Minibinder changes against a Ligilactobacillus amidase

Target, N-acetylmuramoyl-L-alanine amidase from Ligilactobacillus (possibly a single domain): MLYGQQKIDGHWYYFDPVTGAMQTGFVYIADQNKTVYYGSNGQMLYGQQKIDGHWYYFDTFNGAMQTGFVYIADQDKTVYYSNNGQMLYGWQRINNHTYYFDTFNGAMTTGERYINGHWYLFDEQGIMQRGFQTVMENGKAKTVYYNQDGWMLYGWQTIDGKKYYFNTFNGALKN

Starting minibinder, 75 residues: MTISQLKAMTIEELAAFLAVTPLHTEDYRNGSRILLLKAMRGDDEDEAKRVYASLEAAGGLNPELVDMFQPGMSR

The target site spans strands and loops, mixing aromatic rings (Phe104, Tyr114, Trp119, Tyr154, Phe169) with acids (Asp102, Glu112, Glu137) and bases (Arg113, Lys140, Lys142). The binder meets it mainly through helices 3 to 5. All structures and effects here are computed predictions, with nothing measured at the bench. Each trial is compared with the working design, the best so far.

Trial 1. The change is p.Glu45Asp, in helix 4, where the glutamate rests against target Phe169. The result is a large predicted loss, and the starting design stays. The variant cannot be placed reliably on the target. Aspartate keeps the charge but is one methylene shorter, so reach toward the ring may be what matters.

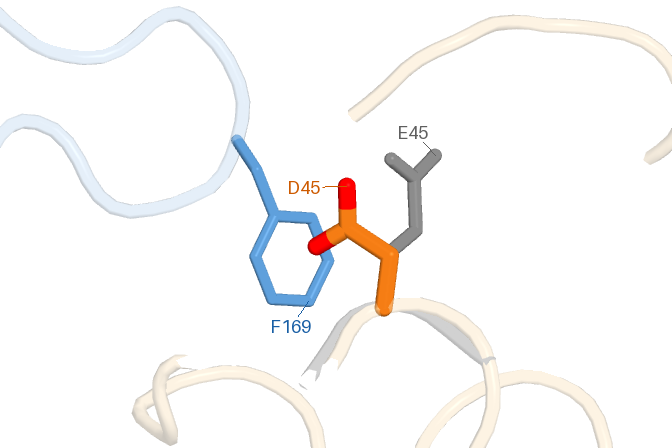
The p.Glu45Asp variant is overlaid on the earlier pose near target Phe169, with the old side chain gray, the new one orange and target residues blue. The close-ups each come from a single predicted structure, whose polar contacts are dashed; the text counts only contacts that most of the models share.

Trial 2. Helix 3 takes p.Arg33Lys and p.Leu37Arg together. Binder Arg33 lies near the like-charged target Arg113, and Leu37 leans on target Trp119. The pair underperforms badly in silico and is dropped. No dependable binding mode emerges. Extra positive charge near target Arg113 could be responsible, but the two changes cannot be separated.

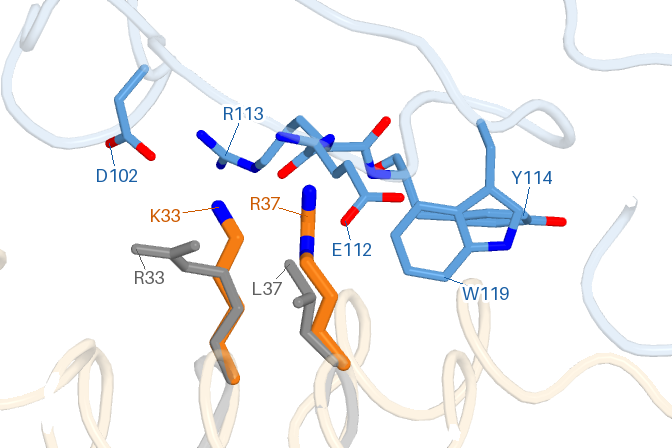
The p.Arg33Lys and p.Leu37Arg variant is overlaid on the earlier pose, with target Arg113, Tyr114 and Trp119.

Trial 3. This trial combines p.Asp43Ser and p.Arg75Lys. The loop aspartate forms salt bridges with target Lys140 and Lys142 and a hydrogen bond with Asn170, while the terminal arginine lies against and hydrogen-bonds to target Tyr154. The predicted effect is strongly negative, so neither is kept. The binder's placement becomes uncertain. Removing an acid that serves two lysines is a plausible cause, though it is not tested alone.

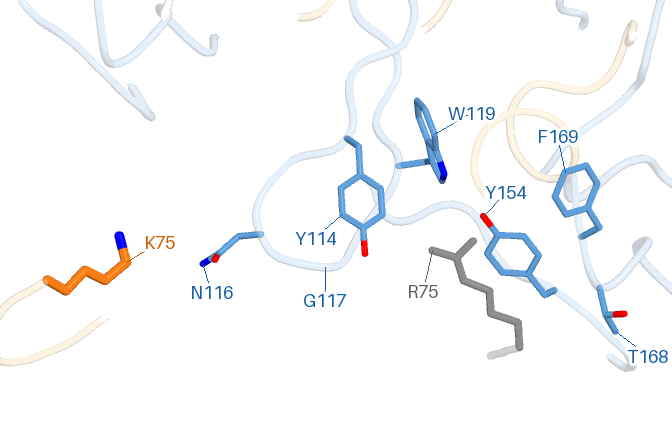
The p.Arg75Lys change is overlaid on the earlier pose, near target Tyr154, Thr168 and Phe169.

Trial 4. With p.Arg75Val, a small branched side chain replaces the terminal arginine that engages target Tyr154. This is expected to help, and it enters the working design. Val75 has no lasting target contact. Elsewhere, binder Lys7 gains a hydrogen bond to target Thr110 and binder Arg33 settles against target Arg113, while binder Arg41 and Pro71 lose their packing against target Asn170 and Tyr114, respectively. The benefit may come from resettling, since the local contacts do not explain it.

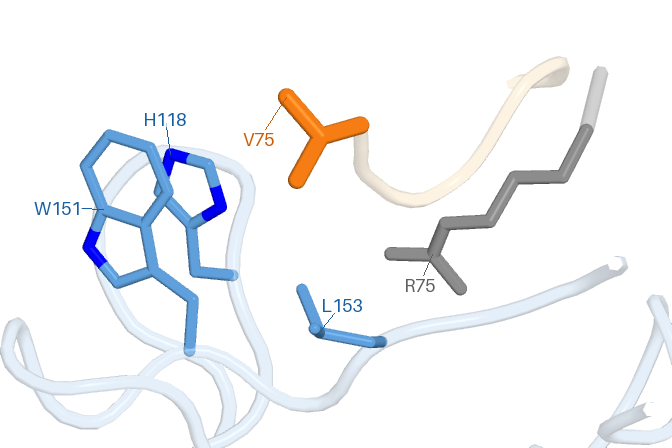
For p.Arg75Val, the old binder is overlaid on the new pose, with target His118, Trp151 and Leu153.

Trial 5. In helix 3, p.Arg29Ala trims an arginine that pairs with target Asp102 and lies against target Phe104. It is expected to hurt greatly and is set aside. No trustworthy complex is modelled, probably because a methyl group reaches neither partner.

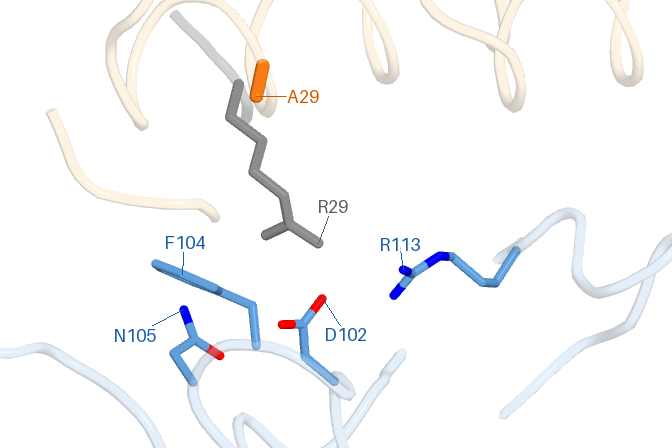
The p.Arg29Ala change is shown with target Asp102, Phe104, Asn105 and Arg113.

Trial 6. At the same position, p.Arg29Lys keeps a positive charge facing target Asp102 and Phe104. The predicted loss is again large, and Arg29 stays. The binding geometry is unresolved. Charge alone appears insufficient: lysine lacks the flat guanidinium group that can both hydrogen-bond to an acid and cover a ring.

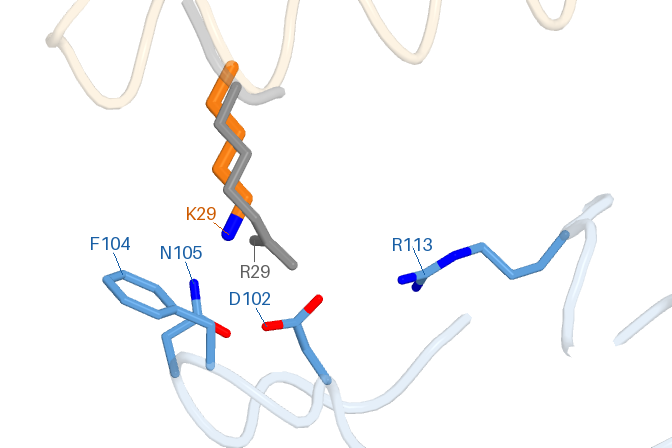
The p.Arg29Lys change is shown with target Asp102, Phe104, Asn105 and Arg113.

Trial 7. The change p.Glu26Tyr replaces a helix 3 glutamate that hydrogen-bonds to target Asn105. It underperforms in silico and is not kept. Tyr26 finds no stable partner, and binder Arg29 loses contact with target Phe104. Binder Arg29 and Arg33 both end up farther from target Arg113, but any relief from repulsion seems not to repay the lost contacts.

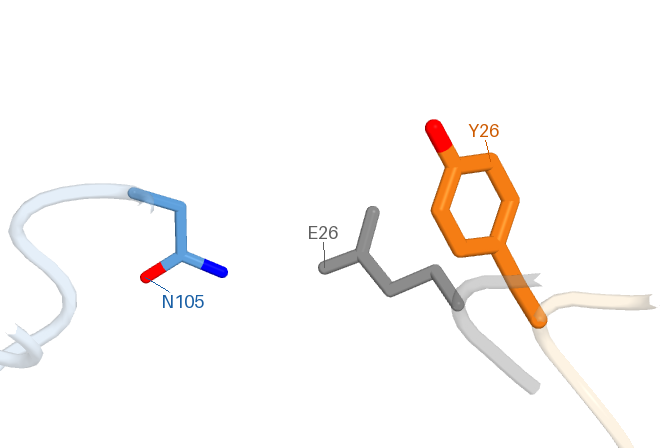
The p.Glu26Tyr change is shown beside target Asn105.

Trial 8. With p.Leu37Glu, an acid replaces the helix 3 leucine resting on target Trp119. The predicted effect is positive, and the variant becomes the working design. Glu37 still touches Trp119 and adds a hydrogen bond to the backbone of target Tyr114. Binder Met40 now meets target Phe169, and binder Asp67 makes a backbone hydrogen bond with target Tyr114. The recently gained bond from binder Lys7 disappears, as does the salt bridge from binder Glu64 to target Arg113. Glutamate probably fits because its methylenes cover the ring while its tip accepts a hydrogen bond.

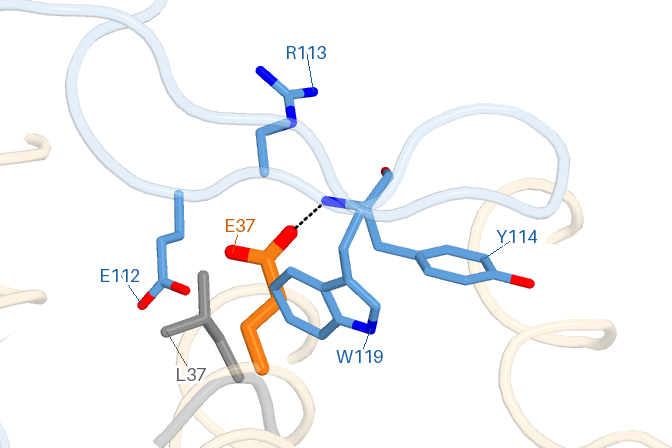
The p.Leu37Glu change is shown with target Glu112, Arg113, Tyr114 and Trp119.

Trial 9. In helix 5, p.Met68Arg replaces a methionine nestled against target Tyr114 and Trp119. A large predicted loss follows, so Met68 stays. Arg68 keeps target Tyr114 and hydrogen-bonds to the backbone of target Phe169, but gives up Trp119. Binder Met40 shifts from target Phe169 to Tyr114, and binder Asp67 loses its backbone bond. This aromatic patch likely prefers an uncharged, greasy side chain here.

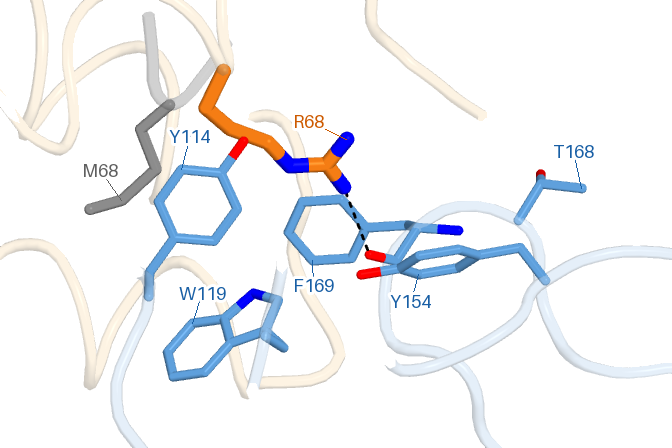
The p.Met68Arg change is shown with target Tyr114, Trp119 and Phe169.

Trial 10. The changes are p.Pro71Lys in helix 5 and p.Val75Arg at the terminus, where neither current residue holds a consistent target contact. Together they outperform the working design in silico and are carried forward. Lys71 only grazes target Tyr114 and Gly117. The restored Arg75 hydrogen-bonds to target Tyr154 and lies against it and Thr168. Binder Met73 regains target Phe169, while binder Asp67 loses its backbone bond. Since removing Arg75 was favorable with proline present, replacing that proline may let the tail sit better, but neither change is isolated.

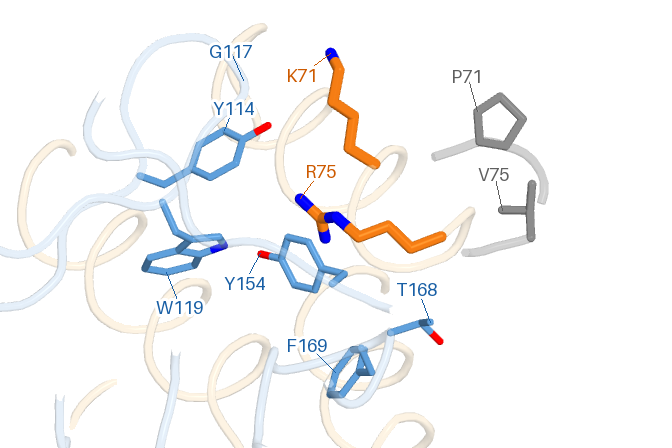
For p.Pro71Lys and p.Val75Arg, the old binder is overlaid on the new pose, with target Tyr114, Gly117, Tyr154 and Thr168.

Trial 11. The change p.Arg41Ala shortens a helix 3 arginine that forms salt bridges with target Glu112 and Glu137, touches target Trp119 and Met152, and makes backbone-mediated hydrogen bonds with target Lys142 and Asn170. It is expected to hurt and is discarded. Ala41 retains only packing against Glu137 and the backbone bond to Lys142, and binder Asp43 lets go of target Lys142 and Asn170. New contacts, including a salt bridge from binder Glu37 to target Arg113, apparently cannot make up for the missing arginine.

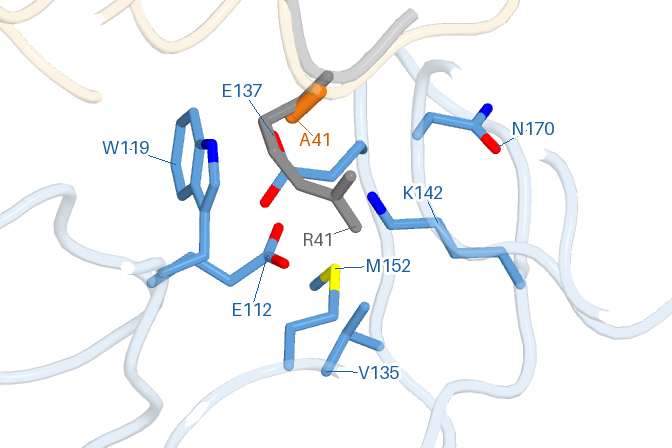
The p.Arg41Ala change is shown with target Glu112, Trp119, Glu137, Lys142 and Asn170.

Trial 12. Here p.Glu37Trp accompanies p.Arg41Ser. Both old residues touch target Trp119, with the glutamate bonded to the target's Tyr114 backbone and the arginine paired with target Glu112 and Glu137. The predicted effect is sharply negative, and both are dropped. No credible arrangement is found. Lost polar contacts and added bulk could each contribute.

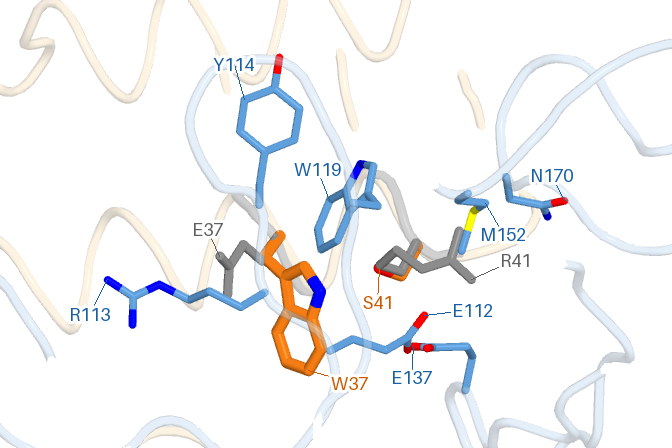
The p.Glu37Trp and p.Arg41Ser variant is overlaid on the earlier pose, with target Glu112, Tyr114, Trp119 and Glu137.

Trial 13. With p.Arg29Tyr, a phenol replaces the arginine contacting target Asp102 and Phe104. The predicted effect is roughly neutral, and the working design keeps Arg29. Tyr29 touches both partners and hydrogen-bonds to Asp102. Binder Glu26 adds packing against target Asn105, and binder Glu64 bonds to the target's Asn116 backbone. A long, flat hydrogen-bond donor seems to serve here even without a charge.

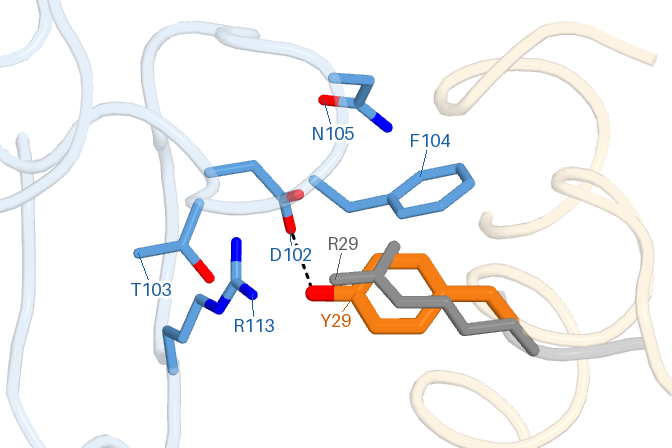
The p.Arg29Tyr change is shown with target Asp102, Phe104 and Asn105.

Trial 14. Helix 3 takes p.Arg29His and p.Met40Phe. The arginine engages target Asp102 and Phe104, and the methionine touches target Phe169. The combination is a heavy predicted loss and is not adopted. Its position on the target is too uncertain to read contacts. Histidine may be too short, or phenylalanine too rigid and bulky, and this trial cannot distinguish the two.

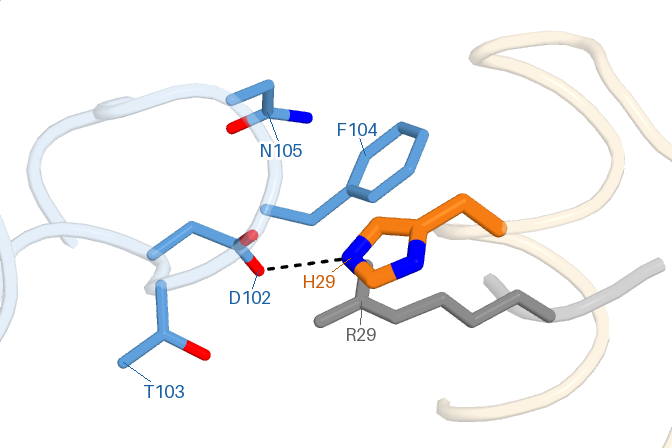
The p.Arg29His change is shown with target Asp102, Thr103, Phe104 and Asn105.

Trial 15. The change p.Arg33Glu reverses the charge of a helix 3 residue lying against target Arg113. It underperforms severely in silico, and Arg33 stays. Glu33 does form a salt bridge with target Arg113, but binder Glu37 loses its bond to the target's Tyr114 backbone and binder Arg41 loses packing against target Glu137. The new pair may disturb its neighbors, perhaps through repulsion from binder Glu37 one turn away.

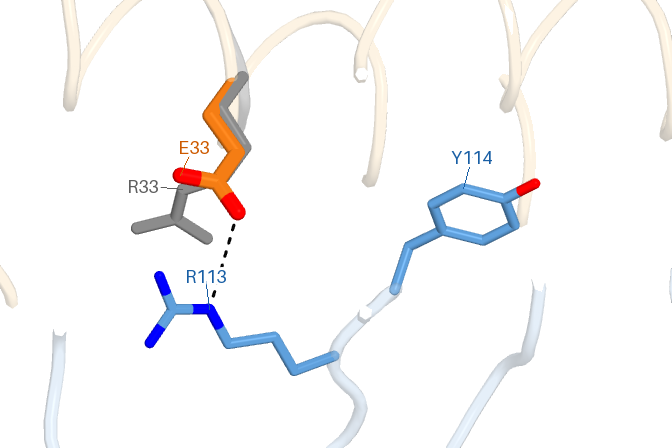
The p.Arg33Glu change is shown with target Arg113 and Tyr114.

The best design overall comes from trial 10 and is a large predicted gain over the start. It carries p.Leu37Glu and p.Pro71Lys, with position 75 back at arginine, and its interface is modelled with confidence.

Final sequence: MTISQLKAMTIEELAAFLAVTPLHTEDYRNGSRILLEKAMRGDDEDEAKRVYASLEAAGGLNPELVDMFQKGMSR

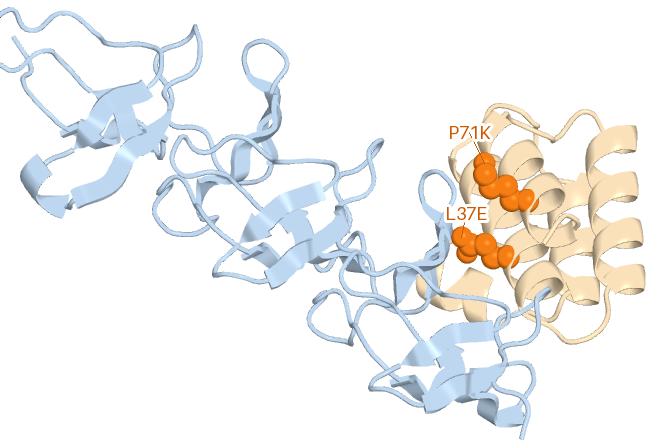
The whole final complex is shown with the target pale blue, the binder pale orange and the side chains that differ from the start as orange spheres.

The predictions favor a binder anchored by helix 3, with side chains that combine packing and polar bonds. Binder position 41 suits an arginine between target Glu112 and Glu137, and position 37 a glutamate reaching target Trp119 and the Tyr114 backbone. Position 29 takes arginine or tyrosine against target Asp102 and Phe104, supported by binder Glu26 at target Asn105. Beyond that helix, they favor binder Glu45 on target Phe169 and binder Met68 on target Tyr114 and Trp119. Binder Asp43, facing the target's lysines, and the pairing of Lys71 with Arg75 also look useful, on evidence from combined changes only. The predictions argue against shortening binder residues 41 or 45, alanine or lysine at 29, tyrosine at 26, arginine at 68, and reversing the charge at 33 merely because it sits beside a like charge.